# Mutations in a minibinder against Vibrio ZapC

The target is the cell division protein ZapC from Vibrio.

Target sequence: MEEIAKMLKPTNHWKWCFDKKENALFLSGLADGMAYQSNIPTKLLVDCALCTNEFTVDDAANFNSFKESTNGLPLSQVRQDELILACVAIRRFHKPVQPKSWFFDFQGGGYAPEEGELVYLKNSLNQGLFVVVESGENASVCISVDLEGFFLNGSKLLPFCHPIKVMHDRLARAELVDSFAPVALVG

Starting binder sequence: QKIIFVYGNFRFKGETPEERKYIRKLLKAADKGEEISEKELEKLLEKAEKTENSEKAKKILDFLFRN

The two are predicted to dock like this:
Amino acid sequence: MEEIAKMLKPTNHWKWCFDKKENALFLSGLADGMAYQSNIPTKLLVDCALCTNEFTVDDAANFNSFKESTNGLPLSQVRQDELILACVAIRRFHKPVQPKSWFFDFQGGGYAPEEGELVYLKNSLNQGLFVVVESGENASVCISVDLEGFFLNGSKLLPFCHPIKVMHDRLARAELVDSFAPVALVG
Amino acid sequence: QKIIFVYGNFRFKGETPEERKYIRKLLKAADKGEEISEKELEKLLEKAEKTENSEKAKKILDFLFRN
């Protein structure tokens, strides 16, 4: 009940800023001295990301939608907020990319997820849970929600909060378990 | 401006030496997964309020220990 009062909540002080010194997109105004640094490489940012942008009504709507989509994940509140902000940043500022479906096994077909939906992806090394940030006709941009990441192959790891575009025939609908790990005071 | 605390994608900046020292103590406690008693938390908040930017330090603490 009181969890909503303790979570990050968009305000009119939130602004997207590109920091030239750090060469990265930031979201500022979260609290005095606190900012979120996006992990989107600068070369993959859309051109408008390279200046100051307001945190729009659409950004706030997406924030709230991804919060609802991720509430059931076994993440501390801080890690969930990190994931939500990653989803918002990627949806708004990430350049279009081609699917990289060869890292993943086929899981049938005829499934097209909605944005915010949780999906499973798998290969010969592991399987993992992802949140869909953007769903197109045949492929979706998915973000890893595993703190340990997802091994794409023997040498490539997709870290927590990092996106990958995947054709829909690789996705499987995930069942959300009603379990919530206690918040840990760890980084 | 200097970033003195990194937690995932979050960045925190200490403007004064006391804020930086204080934030480092919080990082060590959080990294070890140590629980902070209500009394110790009140001491940390009181000390943060004595720094030049006590509201900023309090907001950081509230963020880290919410839930």

All structures and binding outcomes described here are computed, not measured.

## Round 1: Lys56Tyr

Binder Lys56 lies in helix 3 and has no assignable contacts, because the starting design cannot be placed reliably on ZapC. Following Lys56Tyr, the predicted complex is about equally stable. Placement stays uncertain, and the starting design remains the template for further mutation.

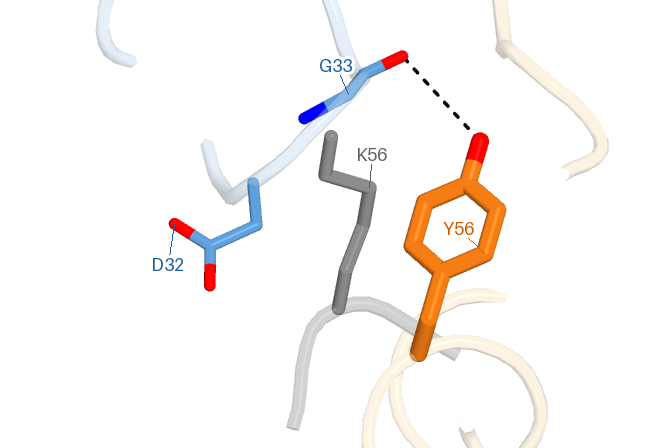
Lys56Tyr, with the old side chain in gray, the new one in orange, and target Asp32 and Gly33 in blue. Each close-up shows one of several predicted models, with close polar atoms joined by dashes; the text counts only contacts that most of the models share.

## Round 2: Ala29Met and Phe65Gln

These mutations enlarge a side chain in binder helix 1 and replace an aromatic ring with an amide in helix 3. The expectation is that they leave binding essentially unchanged. No dependable pose emerges, and neither is kept.

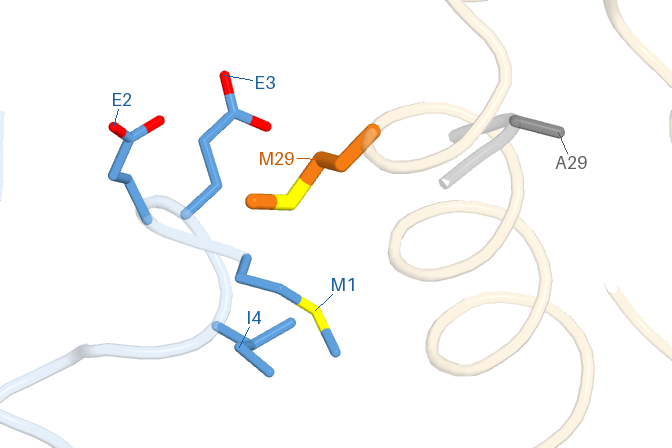
Ala29Met near target Met1, Glu2, Glu3 and Ile4, with the old binder overlaid on the new pose.

## Round 3: Phe10Val, Phe12Trp and Lys13Leu

All three positions lie in binder strand 2, with no established partners. In sum, the prediction is a setback. The variant also lacks a reliable pose, so contacts cannot explain the loss.

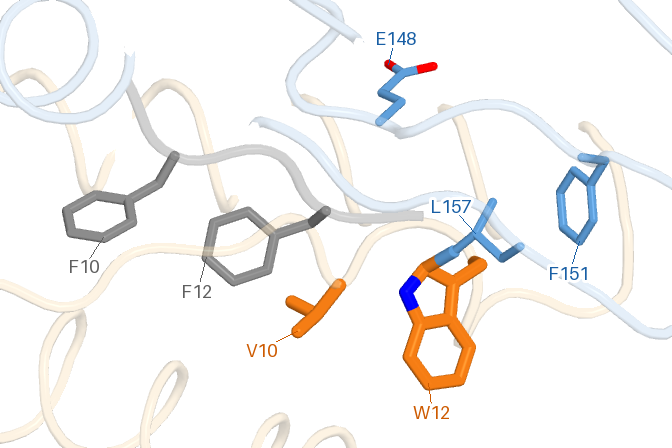
Phe10Val and Phe12Trp near target Glu148, Phe151 and Leu157, with the old binder overlaid on the new pose.

## Round 4: Phe10Asn, Ala30Met and Lys59Arg

These mutations alter binder strand 2, helix 1 and helix 3, respectively. With them, the modelled complex is less stable, and its geometry stays unresolved. Losing the Phe10 ring, as in round 3, may contribute, but neither round isolates it.

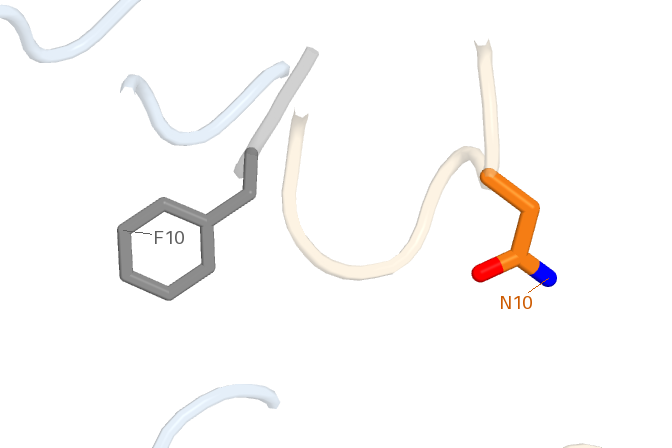
Phe10Asn, with the old binder overlaid on the new pose and no target residue close enough to draw.

## Round 5: Glu55Arg

Glu55Arg reverses a charge in binder helix 3, at a position with no known partner. Binding is expected to stay about the same. Docking remains ambiguous, and the template stands.

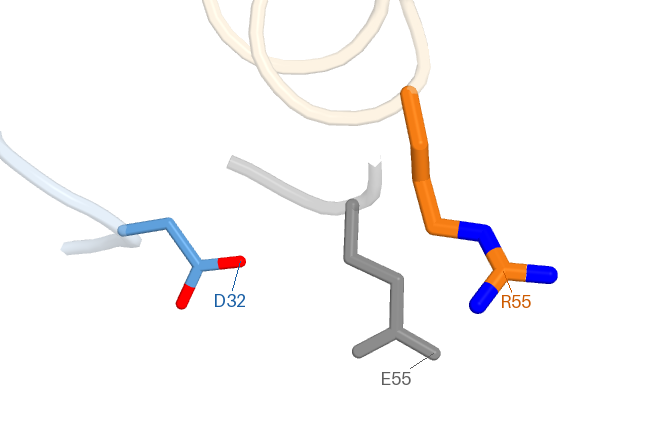
Glu55Arg near target Asp32.

## Round 6: Tyr7Arg

Aromatic Tyr7 in binder strand 1 gives way to a flexible, positively charged residue. The computed result is a setback. With neither design reliably docked, the cause is unclear.

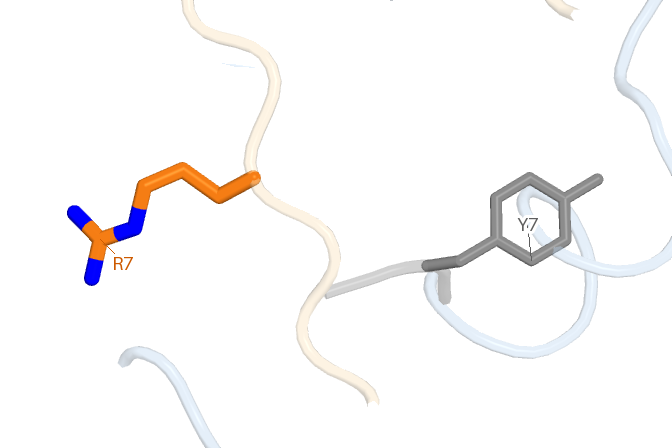
Tyr7Arg, with the old binder overlaid on the new pose and no target residue within drawing range.

## Round 7: Arg11Asp

Arg11 in binder strand 2, its contacts undetermined, becomes short and acidic. Following Arg11Asp, the predicted complex is less stable. There is no trustworthy pose to interpret, though aspartate's low strand propensity may matter. The starting design remains the template.

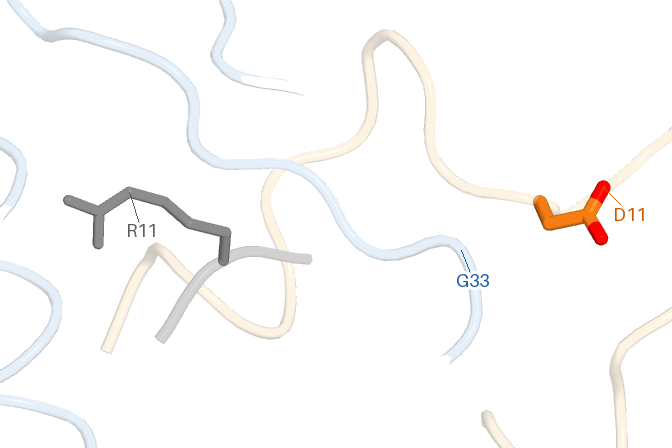
Arg11Asp near target Gly33, with the old binder overlaid on the new pose.

## Round 8: Ile3Val and Asn9Gly

Both mutations shorten binder loop residues that have no defined contacts. The pair is expected to strengthen binding, and the variant becomes the template.

A well-defined pose now appears. Binder Gly9 forms a main-chain hydrogen bond with the backbone of target Gln37, and its backbone also bonds to target Glu82. Binder Val3 makes no lasting contact. Glycine's small size and conformational freedom plausibly let the loop settle against the target strand, although the mutations are not tested separately.

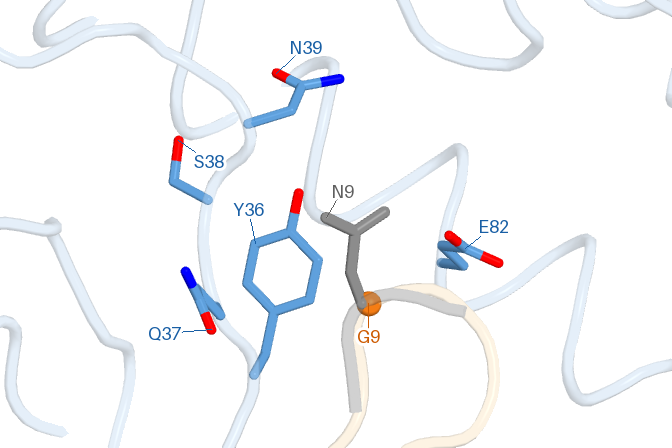
Asn9Gly with target Tyr36, Gln37, Ser38, Asn39 and Glu82.

## Round 9: Tyr7Met, Arg11Leu and Phe63Leu

In the template, Tyr7 rests on target Val78, Arg11 pairs through its backbone with target Ala35, and Phe63 in helix 3 covers target Leu8, Met34 and Val78. Overall, the prediction is a large setback. The pose is no longer well defined. Smaller aliphatic residues may cover this hydrophobic surface less well than rings, but the three effects cannot be separated.

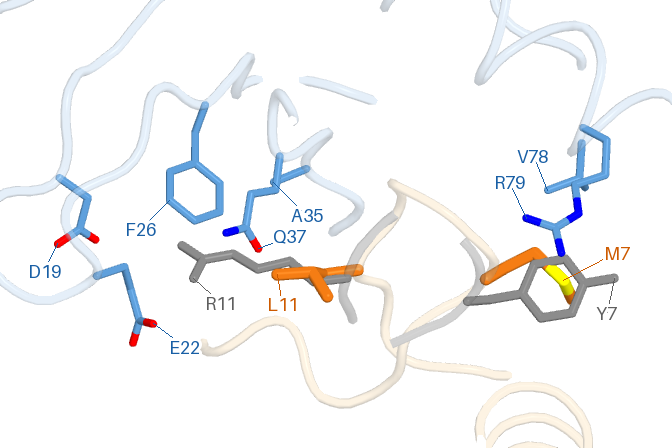
Arg11Leu and Tyr7Met with target residues including Phe26, Ala35, Gln37, Val78 and Arg79.

## Round 10: Gly8Leu, Gly9Phe and Lys13Ser

Binder Gly8 grazes target Arg79 and Glu82, binder Gly9 bonds to target Gln37 and Glu82, and binder Lys13 shares a backbone hydrogen bond with target Gly33. After these mutations, the modelled complex is far less stable and has no dependable pose. Bulky residues probably crowd or strain the glycine loop, though Lys13Ser may also contribute.

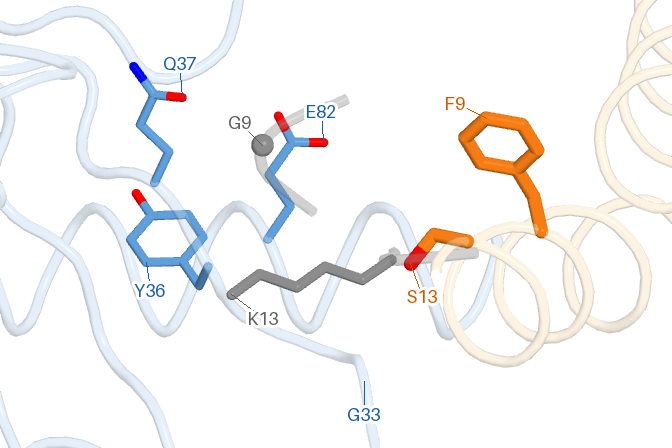
Gly9Phe and Lys13Ser with target Gly33, Tyr36, Gln37 and Glu82, the variant overlaid on the earlier pose.

## Round 11: Ala57Met

Ala57, in binder helix 3, has no persistent contact with ZapC. Ala57Met is expected to strengthen binding greatly, and it joins the template. Met57 makes no lasting contact either, so the interface does not explain the gain. The longer hydrophobic side chain may improve packing within the binder and so steady its binding face.

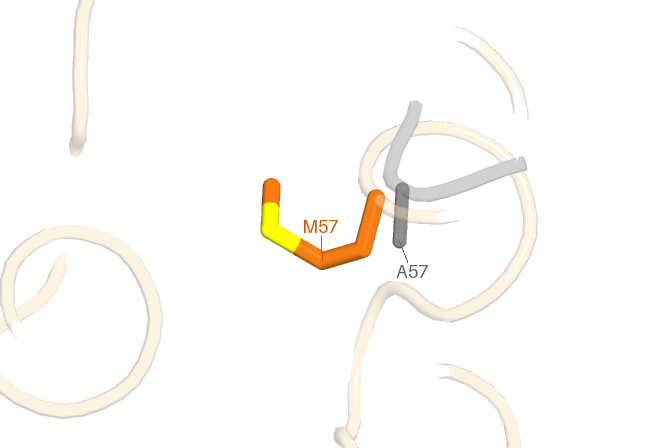
Ala57Met, with no target residue near enough to show.

## Round 12: Gly8Glu and Phe10His

Binder Gly8 lightly touches target Arg79 and Glu82, while binder Phe10 nestles among target Leu30, Tyr36, Val78, Asp81, Glu82 and Leu85. The computed result is a major setback, with loss of reliable docking. Histidine is probably too polar for this largely hydrophobic pocket, and glutamate may crowd the loop or repel target Glu82. Either could account for the loss.

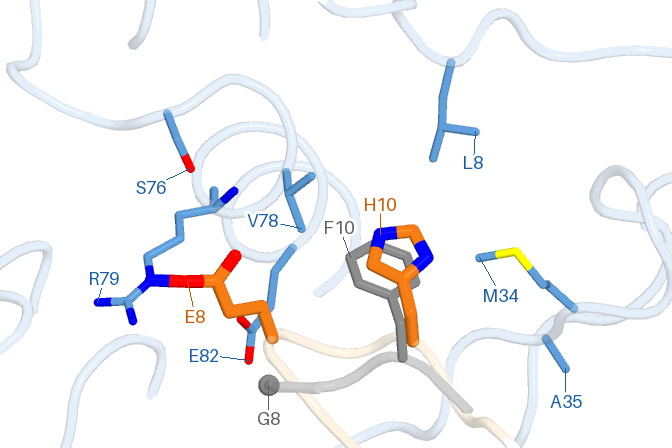
Phe10His and Gly8Glu with target residues including Leu8, Met34, Val78, Arg79 and Glu82.

## Round 13: Phe12Tyr, Asp62Phe and Arg66Met

Binder Phe12 lies against target Met34, and binder Asp62 in helix 3 has no steady partner. Arg66, in the binder's terminal loop, forms a salt bridge with target Asp81, hydrogen-bonds to the target Lys6 backbone, and contacts target Lys6, Met7 and Gln77. Following these mutations, the predicted complex is far less stable.

Tyr12 retains target Met34 and Phe62 reaches target Ile4, but Met66 only brushes target Ala5 and Gln77. Binder Gly9 also loses its bond to target Glu82. New contacts elsewhere do not compensate: binder Arg11 forms a salt bridge with target Glu22 and meets target Phe26, and binder Asn67 leans on target Gln77. Losing the polar bonds of Arg66 is a likely, though unisolated, cause.

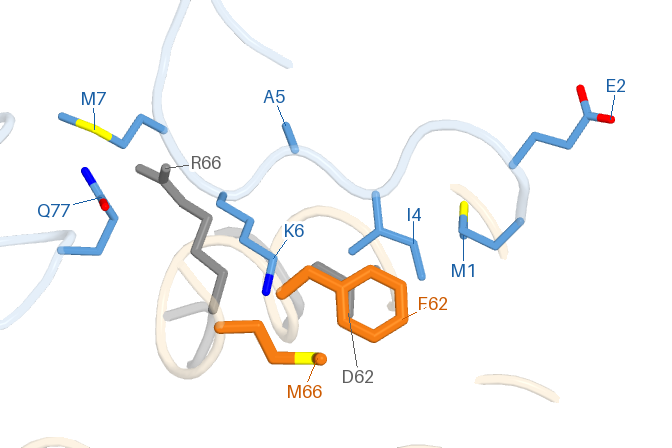
Arg66Met and Asp62Phe with target residues including Ile4, Ala5, Lys6, Met7 and Gln77.

## Round 14: Leu27Val, Asp62Asn and Asn67Gln

Binder Leu27 in helix 1 and Asp62 make no consistent contact, while the terminal Asn67 skims target Gln77 and Gly187. The expectation is stronger binding, and all three mutations enter the template.

Val27 and Asn62 still lack steady partners, Gln67 grazes target Ala5 and Gln77, and binder Tyr7 gains contact with target Arg79. These small shifts do not clearly explain the gain or single out one mutation.

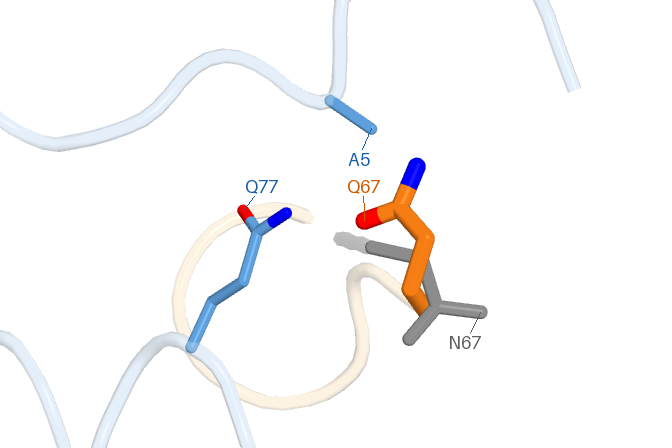
Asn67Gln with target Ala5 and Gln77.

## Round 15: Phe10Val, Phe12Val and Lys56Gln

Binder Phe10 occupies its pocket, which now includes target Leu8. Binder Phe12 and Lys56 rest on target Met34 and Asp32, respectively. Taken together, the mutations are a large predicted setback, leaving no reliable pose. Valine suits strands but is probably too short to replace the rings, and the role of Lys56Gln is unresolved.

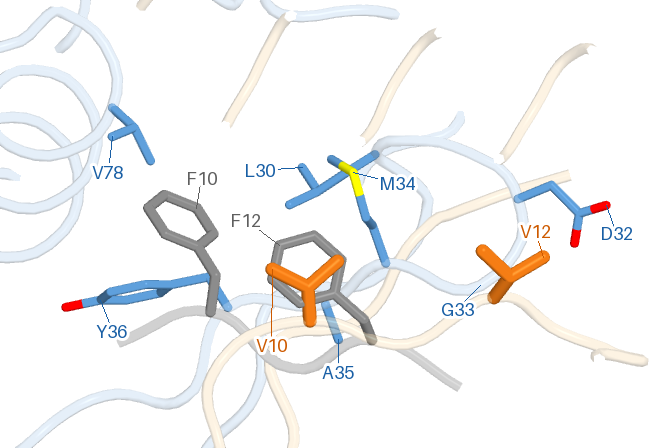
Phe10Val and Phe12Val with target residues including Leu30, Met34, Tyr36 and Val78, the variant overlaid on the earlier pose.

## Round 16: Val6Glu and Lys13Leu

Val6 in binder strand 1 has no regular target contact, and binder Lys13 pairs with the backbone of target Gly33. With both mutations, the modelled complex is less stable, so the template stands. Leu13 keeps the backbone bond and adds packing against Gly33, so lost contacts are not the explanation. A charge at position 6 may instead disturb the binder's fold, although Leu13 could share the blame.

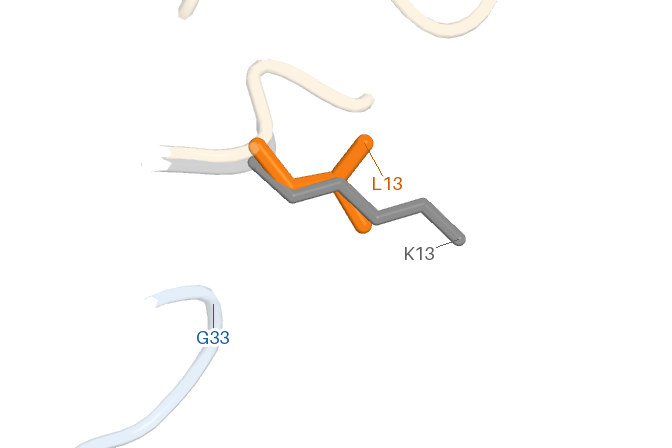
Lys13Leu with target Gly33.

## The final design and what ZapC favors

The best design is the round 14 template, carrying Ile3Val, Asn9Gly, Leu27Val, Ala57Met, Asp62Asn and Asn67Gln. It is predicted to bind far better than the start, with a confidently modelled interface.

Final binder sequence: QKVIFVYGGFRFKGETPEERKYIRKLVKAADKGEEISEKELEKLLEKAEKTENSEKMKKILNFLFRQ

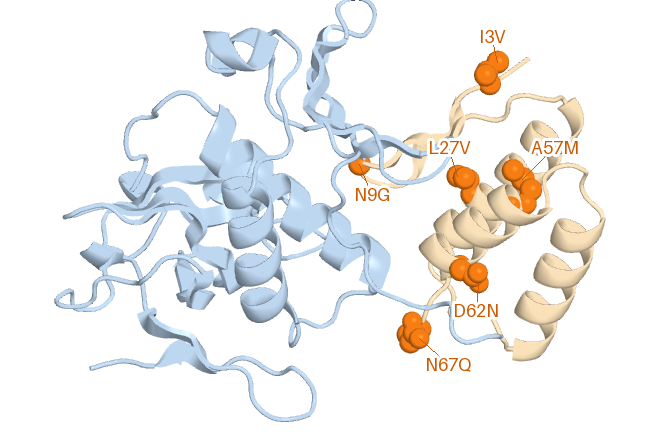
The final complex, with the target in pale blue, the binder in pale orange, and side chains that differ from the start as orange spheres.

The predictions favor a binder that pairs with the target's strand, with the backbones of binder Gly9, Arg11 and Lys13 bonding to target Gln37, Ala35 and Gly33, respectively. Glycine appears to suit binder positions 8 and 9, beside target Glu82.

They also favor aromatic side chains over the adjoining hydrophobic surface. Binder Phe10 fills the pocket lined by target Leu8, Leu30, Tyr36, Val78 and Leu85, while binder Tyr7, Phe12 and Phe63 together cover target Leu8, Met34, Val78 and Arg79. At the edges, binder Arg66 supplies a positive charge for target Asp81 and a hydrogen bond to the target Lys6 backbone, and binder Lys56 lies against target Asp32. Methionine is strongly favored at binder position 57 despite making no steady contact.

The predictions argue against bulky or acidic residues in the glycine loop, smaller or more polar replacements for the interface rings, acidic residues at binder positions 6 and 11, and removal of Arg66. Most of these cautions rest on combined mutations, so individual contributions remain inferences.